Client: The target is a VOC family protein from Bacteroidota, possibly just one domain of it: MKSIEVIMIPVKDRQKAKEFYLKLGYHVVIEASDPHGEPWIQMGLPEGEATISLAGFHAVVCETDNIEKEAQEFSAKGIQVGKIDDTPWGRFAWIKDLDGNGVCLHQKNS

The starting binder is a nanobody: QVQLVESGGGSVQAGGSLRLSCAASGKTSNIFLMGWFRQAPGKEREGVAALFLVNGGRYYADSVKGRFTVSLDNAKNTVYLQMNSLKPEDTALYYCAAATVEEDEDGLLGLKWYWGQGTQVTVSA

A model of the two together, with the target as the first chain:
């Protein structure tokens, strides 16, 4: 793993959390309404590349140069790694930590 | 349970423009990635543009960079694809797609993909 790209932060009320982070100086990158009251909200800082996602669970999305190699290395250490999903936006594999928090490996396309 | 409905496809002459829309409904709060794919007859489906969660959240295929723009209307839960300077090779069935992060039956996390019905774009010479 090289860097953290996204931090998914669990919140009870996404609209109130958005207002809180706006006061801290974050800006909205993505906001999509949900009729069930749980909008998709992603926020960033003006000079940072990493973002936060206001979500229902905690996770980190991390960059890797070689997702197969790292997945194999983690599996050899007894870590269960989900299937590798190939997309035009990169390759993704998910891990749960001991407490059920998410770790996502993301390999960008060359 | 995400439902996606595309609109805005049609026929246009080369050099023209079209704007595709994708309205998302259902449990959209778990969407991790949302974007546009296209498939020309006899070819594999390819990614075109996406809203992604890193570095301002936008990705474009090399073949469309500078010509296509993806955007989001926060109030309407709608993703747009603005297609400018269209070429005959852009002719395809365009799909909106979303991926959510969900547990599988074994309790492992992974992406689950949801697809729209597709909207036809035809560019004549």
């Amino acid at each position: 793993m090289k860097s953290i790209e996204v931090i998914m932060i669990p919140v009870k009320d996404r609209q109130k959390a958005k207002e809180f982070y706006l006061k801290l100086g974050y800006h909205v990158v993505i906001e999509a309404s949900d009729p069930h009251g749980e909008p998709w909200i992603q926020m960033g800082l003006p000079e940072g590349e990493a973002t936060i996602s206001l979500a229902g669970f905690h996770a980190v999305v991390c960059e890797t140069d070689n997702i197969e190699k790292e997945a194999q290395e983690f599996s050899a250490k007894g870590i269960q790694v989900g299937k590798i999903d190939d997309t035009p936006w990169g390759r993704f594999a998910w891990i749960k930590d001991l407490d059920g928090n998410g770790v996502c490996l993301h390999q960008k396309n060359s | 349970q995400v439902q996606l409905v595309e609109s805005g496809g049609g026929s246009v002459q080369a050099g023209g423009s079209l704007r595709l829309s994708c309205a998302a409904s259902g449990k959209t709060s778990n969407i991790f990635l949302m974007g546009w794919f296209r498939q020309a007859p006899g070819k594999e489906r390819e990614g075109v543009a996406a809203l992604f969660l890193v570095n301002g959240g936008r990705y474009y295929a090399d073949s469309v960079k500078g010509r296509f723009t993806v955007s989001l209307d926060n109030a309407k839960n709608t993703v747009y694809l603005q297609m400018n300077s269209l070429k005959p090779e852009d002719t395809a069935l365009y799909y909106c797609a979303a991926a959510t992060v969900e547990e599988d039956e074994d309790g492992l996390l992974g992406l689950k993909w949801y697809w729209g019905q597709g909207t036809q774009v035809t560019v004549s010479a």

Where does it sit?

Consultant: On a largely aromatic surface. The nanobody's CDR1 and CDR2 loops meet the target's Trp40, Trp89, Phe92 and Trp94, while CDR3 reaches Phe57, Asp85 and Lys96. Numbering is sequential along each chain, with no antibody scheme. Every structure and binding change here is computed, and none has been confirmed by measurement.

Client: For binding, is F32M an upgrade or a downgrade?

Consultant: Neither; a predicted sideways move, so the baseline stays. In CDR1, Phe32 rests against the target's Phe92 and Trp94. Methionine keeps only Trp94, but the pose shifts and makes new contacts with the target's Val6 and Gln42, which may compensate.

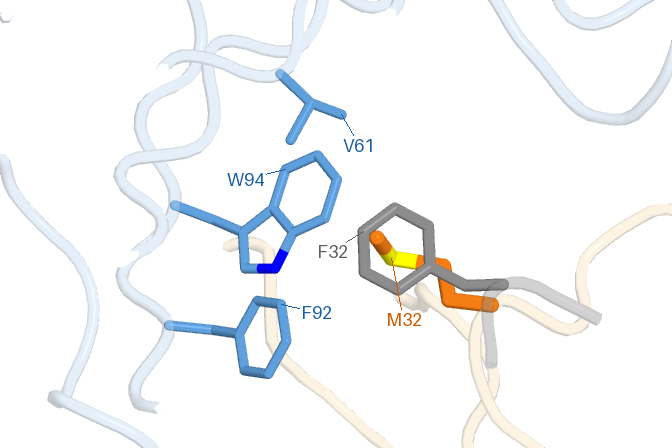
F32M near the target's Val61, Phe92 and Trp94, with the old side chain gray, the new one orange and target residues blue. In every panel, a dashed line is a polar contact in that particular model; a bond that most other predictions lack is treated as absent in the text.

Client: Would G107W be worth keeping?

Consultant: Not especially; predicted binding barely changes. This CDR3 position hydrogen-bonds to the target's Lys96 through its backbone either way. The pose shifts, but the large ring finds no partner of its own.

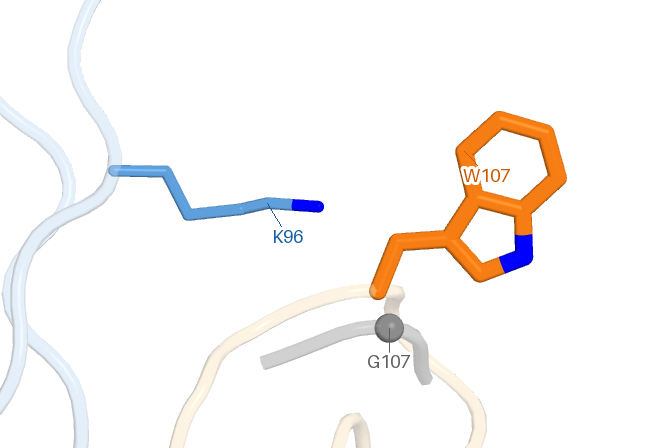
G107W beside the target's Lys96.

Client: Quick check on L109G: gain, loss, or wash?

Consultant: A predicted loss. Leu109 in CDR3 lies against the target's Trp94 and Lys96. With glycine, the complex cannot be modelled reliably, so I can only infer that the missing hydrophobic side chain matters.

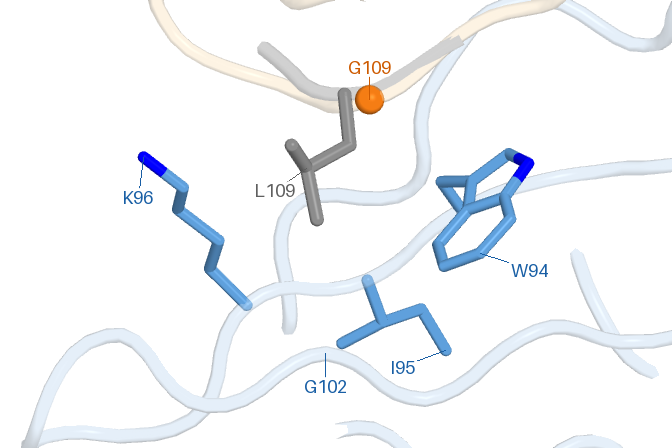
L109G with the target's Trp94, Ile95, Lys96 and Gly102.

Client: Is F32S an upgrade or a downgrade?

Consultant: A predicted downgrade, again without a trustworthy structure. Since methionine is tolerated, the target's Phe92 and Trp94 probably need a sizeable nonpolar neighbor, which small, polar serine cannot be.

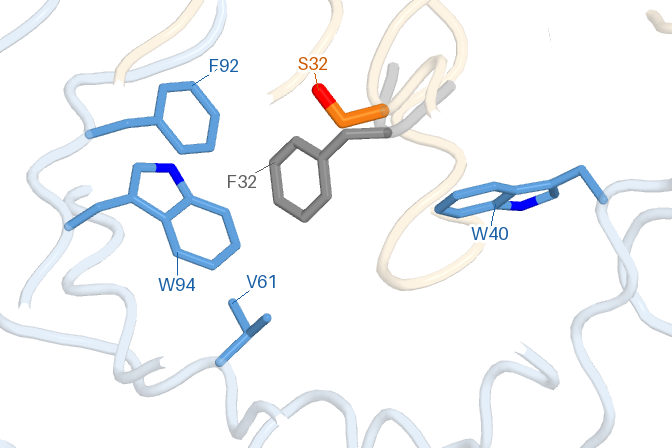
F32S among the target's Trp40, Val61, Phe92 and Trp94.

Client: If L53R were adopted, would it be worth keeping?

Consultant: Yes, predicted binding improves, and this becomes the baseline. Leu53 in CDR2 touches the target's Val6, Trp40 and Gln42. Arginine keeps Trp40 and hydrogen-bonds to the target's Ser53, while the binder's Val54 takes up Val6. A long chain with a polar tip seems to suit this spot, despite the like charge of the target's Arg14 nearby.

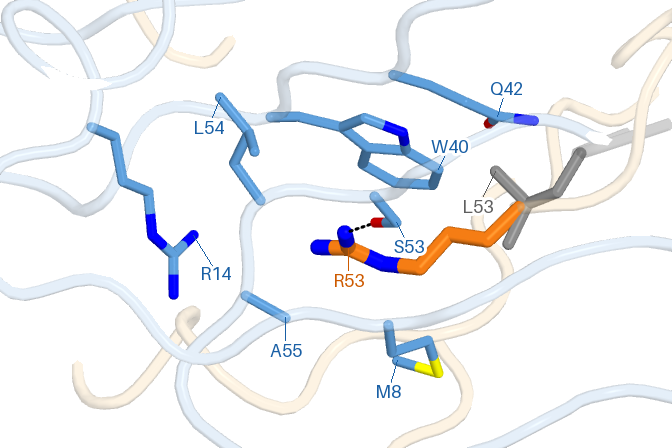
L53R with the target's Arg14, Trp40, Gln42 and Ser53.

Client: N55S: gain, loss, or wash?

Consultant: A wash in the predictions. Asn55 in CDR2 hydrogen-bonds to the backbone of the target's Glu49, whereas Ser55 bonds through its own backbone to the target's Glu5. That looks like an even trade.

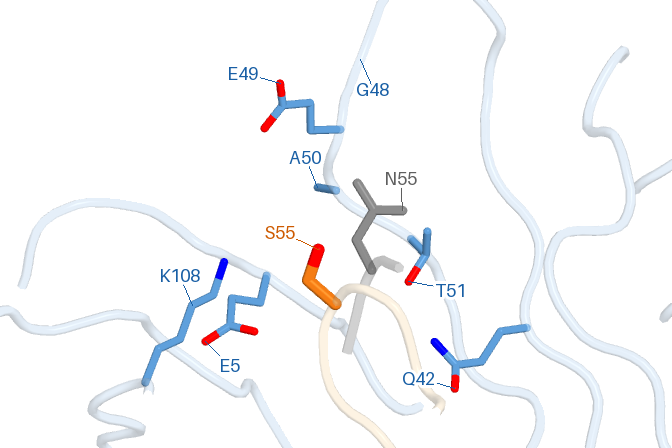
N55S near the target's Glu5 and Glu49.

Client: Is V54F/N55Q/L109P an upgrade or a downgrade?

Consultant: A predicted downgrade. Phe54 reaches the target's Phe92 but loses valine's backbone hydrogen bond to Gln42. Gln55 exchanges the target's Glu49 for Glu5 and Lys108, and Pro109 retains leucine's partners. The lost bond may matter, but the three edits cannot be separated.

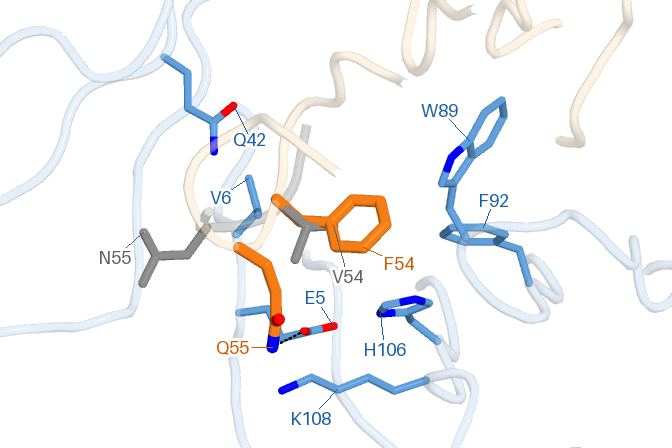
V54F and N55Q with the target's Glu5, Val6, Gln42, Phe92 and Lys108.

Client: Would S29D/N55P/V101P be worth keeping?

Consultant: Yes, predicted binding improves greatly, making this the baseline. The pose shifts. In CDR1, position 29 leaves the target's Glu38, and the aspartate forms a salt bridge with Arg14 and a backbone hydrogen bond with Gly56. Pro55 moves from the target's Glu49 to Glu5, Val6 and Gln42. Pro101 in CDR3 touches the target's Phe57 and Trp94, as valine does. Charge pairing and stiffer loops could both help, though this candidate cannot apportion credit.

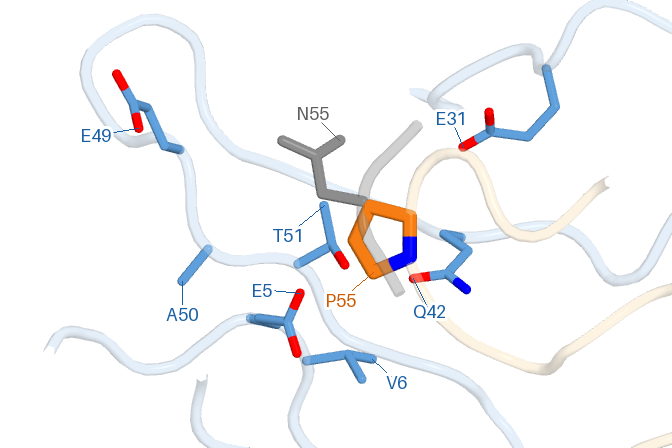
N55P with the target's Glu5, Val6, Gln42 and Glu49.

Client: Quick check on N30L: gain, loss, or wash?

Consultant: A predicted loss. Asn30 in CDR1 only grazes the target's Gly56 and Phe57, and leucine sits more fully against both. The contacts don't explain the decline.

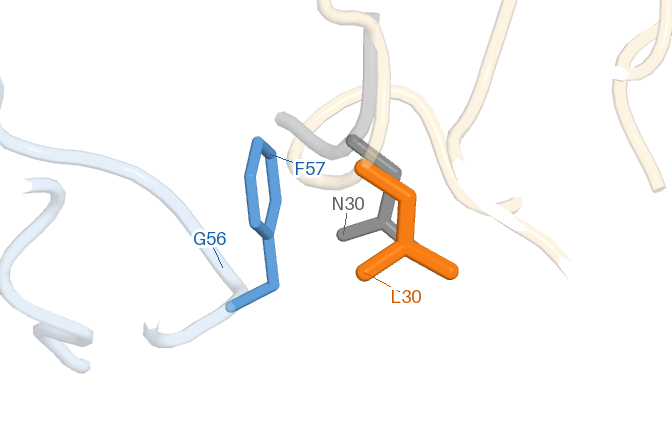
N30L beside the target's Gly56 and Phe57.

Client: For binding, is F52D an upgrade or a downgrade?

Consultant: A downgrade, as modelled. Phe52 in CDR2 nestles among the target's Thr87, Trp89 and Phe92. Aspartate keeps only Trp89, adding a hydrogen bond to it. That probably cannot repay losing a ring and putting a charge in aromatic surroundings.

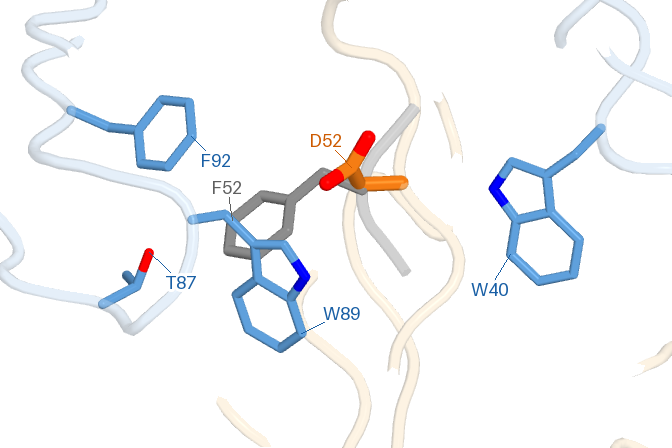
F52D with the target's Thr87, Trp89 and Phe92.

Client: Would P101K be worth keeping?

Consultant: No, predicted binding declines sharply. Lysine still touches the target's Phe57 and Trp94, but the binder's Asp29 loses its links to Arg14 and Gly56. A long, charged residue may fit these rings poorly and unsettle neighboring CDR1.

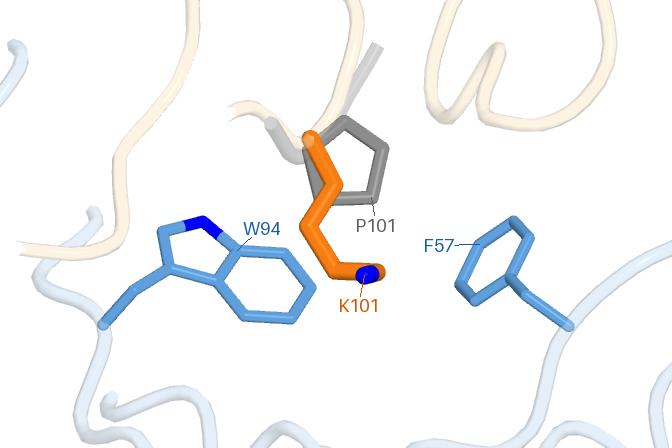
P101K against the target's Phe57 and Trp94.

Client: V54T/R58Y/L108D: gain, loss, or wash?

Consultant: A large predicted loss. Thr54 keeps the backbone bond to the target's Gln42 but lets go of Val6. Arg58 in CDR2 only skims the target, and tyrosine makes no lasting contact. Asp108 in CDR3 adds a hydrogen bond to leucine's partner, the target's Gln80. The pose shifts and the binder's Arg53 loses some contacts, but no single edit can be blamed.

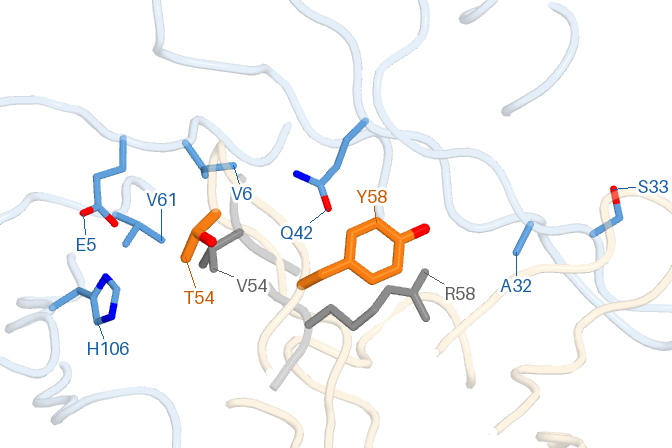
V54T and R58Y with the target's Val6, Ser33 and Gln42.

Client: Is P55S an upgrade or a downgrade?

Consultant: A predicted downgrade. Serine makes a backbone hydrogen bond to the target's Glu5 but gives up proline's contacts with Val6 and Gln42. This suggests that Pro55 contributes in its own right, perhaps by holding CDR2 in shape.

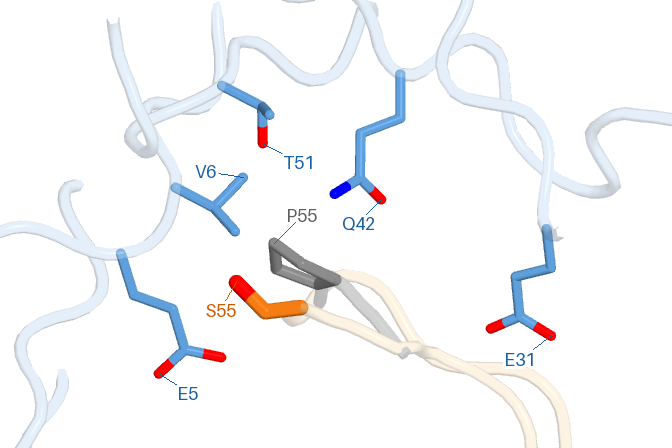
P55S near the target's Glu5, Val6 and Gln42.

Client: If E103Y were adopted, would it be worth keeping?

Consultant: No, predicted binding falls steeply. Glu103 in CDR3 forms a salt bridge with the target's Lys96, which neutral tyrosine merely brushes. Losing that charge pair is the likely cause, and some CDR1 and CDR2 contacts go too.

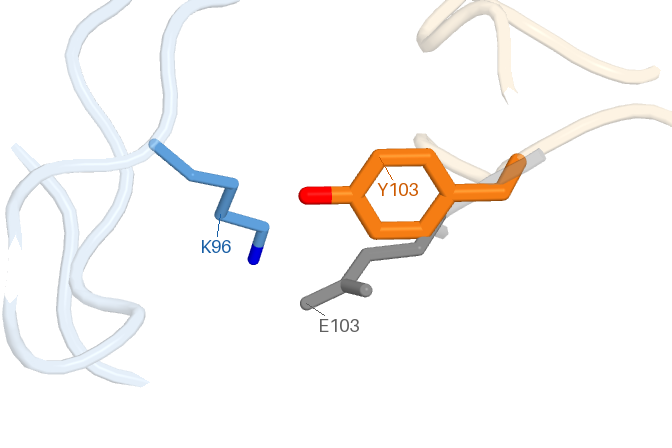
E103Y beside the target's Lys96.

Client: Quick check on R53F: gain, loss, or wash?

Consultant: A large predicted loss. In this baseline, Arg53 lies along the target's Met8, Trp40, Ser53 and Ala55 and hydrogen-bonds to the backbone of its Leu54. Phenylalanine keeps only Trp40. Like leucine, it lacks the reach and hydrogen-bond donors that seem useful here.

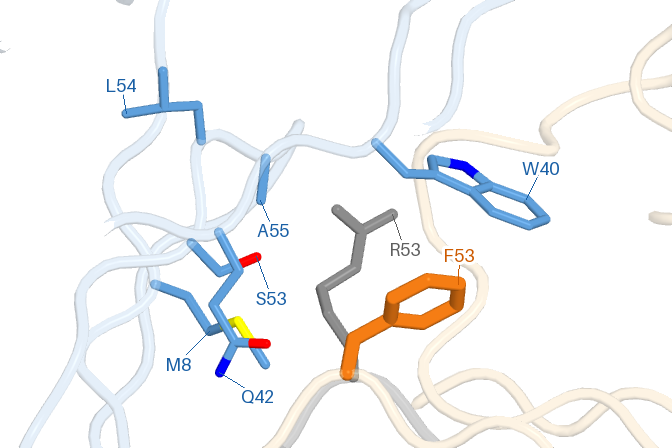
R53F with the target's Met8, Trp40, Ser53, Leu54 and Ala55.

Client: Is G35I an upgrade or a downgrade?

Consultant: A predicted upgrade, and it joins the baseline. Gly35 in CDR1 has no consistent partner, whereas isoleucine reaches the target's Thr87, plausibly filling a gap. The binder's Phe32 and Leu33 also gain nonpolar contacts, although its Phe37 loses the target's Trp89.

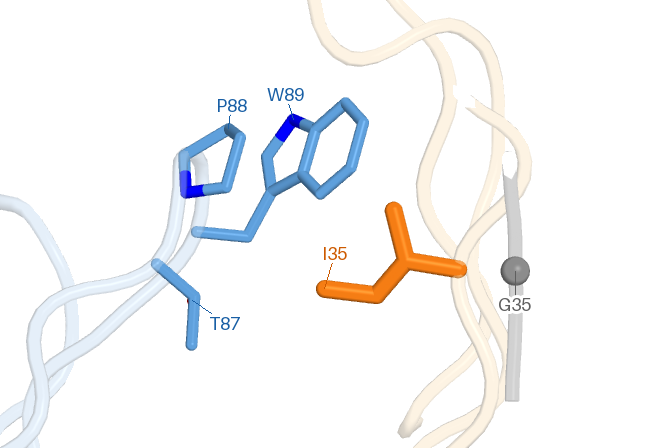
G35I near the target's Thr87, Pro88 and Trp89.

Client: Would D29G/F52D/R53F be worth keeping?

Consultant: No, predicted binding declines greatly, and the pose shifts. Gly29 has backbone hydrogen bonds but no salt bridge to the target's Arg14. Asp52 leaves the target's Trp89 and Phe92, and Phe53 replaces arginine's network with a backbone bond to Gln42. F52D and R53F each hurt alone, so the cost of D29G remains unknown.

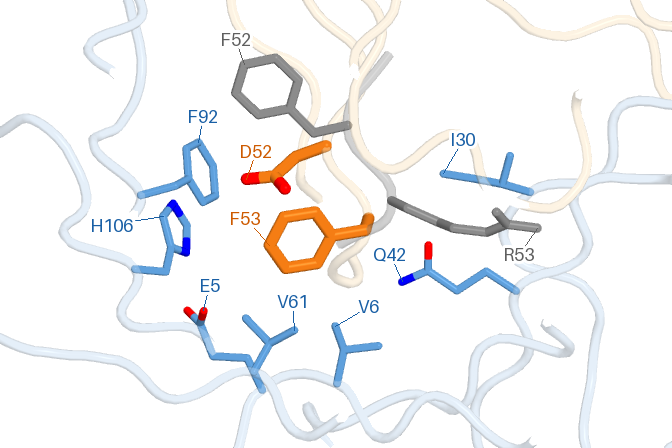
R53F and F52D with the target's Val6, Gln42, Phe92 and His106.

Client: P101S/G107R/L111F: gain, loss, or wash?

Consultant: A large predicted loss, with no dependable structure to inspect. In the baseline, Pro101 meets the target's Phe57 and Trp94, Gly107 bonds to Lys96, and Leu111 lies against Asp85, Phe92 and Trp94. Changing these CDR3 positions together may disrupt the loop's fit, but I cannot single one out.

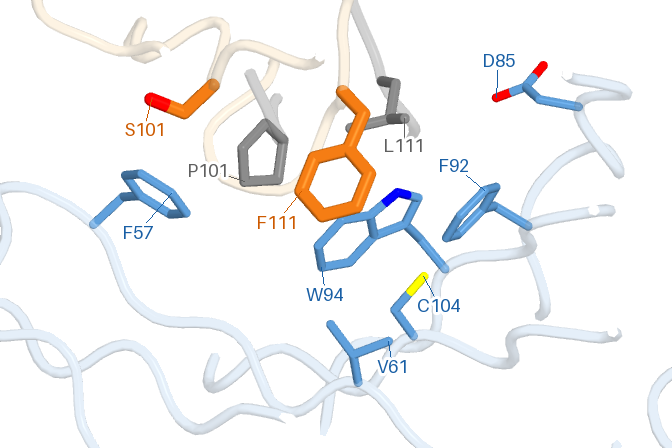
L111F and P101S with the target's Phe57, Asp85, Phe92 and Trp94.

Client: Is V54T/P101Y/L111S an upgrade or a downgrade?

Consultant: A large predicted downgrade. Thr54 again loses the target's Val6. Tyr101 keeps proline's partners and adds hydrogen bonds to the target's backbone, while Ser111 bonds to Asp85 but abandons Phe92 and Trp94. The binder's Asp29 also loses its salt bridge. The new hydrogen bonds apparently cannot offset these losses, though each edit's share is unclear.

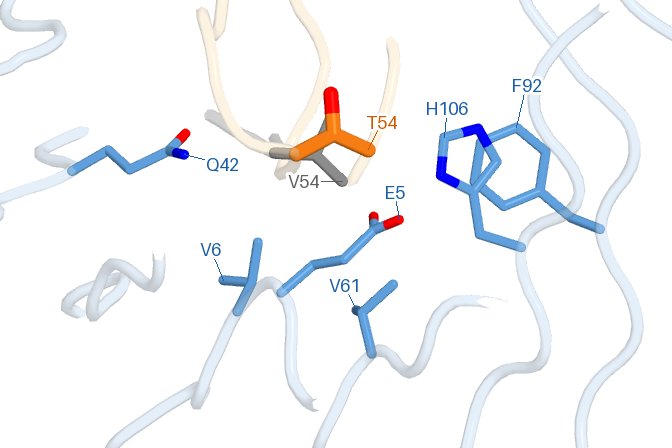
V54T with the target's Val6, Gln42 and His106.

Client: Which design comes out best overall?

Consultant: The one carrying S29D/G35I/L53R/N55P/V101P. It is predicted to bind far better than the start, with a confidently modelled interface. Its sequence is: QVQLVESGGGSVQAGGSLRLSCAASGKTDNIFLMIWFRQAPGKEREGVAALFRVPGGRYYADSVKGRFTVSLDNAKNTVYLQMNSLKPEDTALYYCAAATPEEDEDGLLGLKWYWGQGTQVTVSA

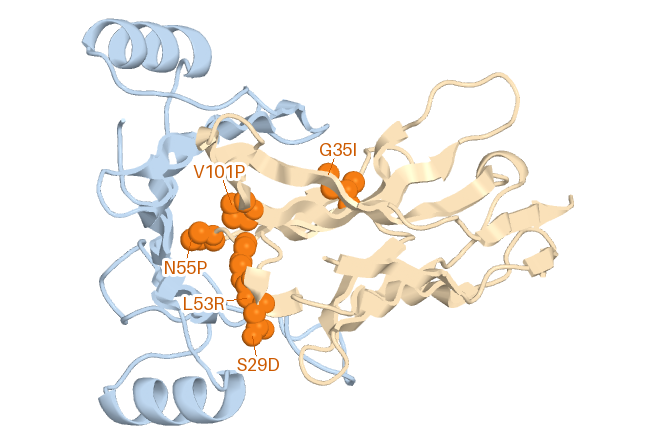
The whole final complex, with the target pale blue, the binder pale orange and side chains that differ from the start as orange spheres.

Client: So what does this target want from a binder?

Consultant: The predictions favor nonpolar cover for its aromatic surface. That means a large hydrophobic side chain at binder position 32, phenylalanine at 52 and leucine at 109, facing the target's Trp89, Phe92 and Trp94. Isoleucine at 35 extends the cover to Thr87. Compact proline is favored at 55 and, over lysine at least, at 101. Val54 and Leu111 also look worth preserving, though they change only alongside other edits.

Around that core, the predictions favor well-matched polar partners: Glu103 for the target's Lys96, Arg53 running past its Trp40 to hydrogen-bond with its Ser53 and Leu54, and, less certainly, Asp29 for its Arg14.

They argue against stripping the side chains at 32 or 109, putting aspartate at 52 or lysine at 101, and swapping Arg53 or Glu103 for aromatic rings. Extra hydrophobic bulk is no general remedy either: it brings no predicted benefit at 107 and a predicted loss at 30.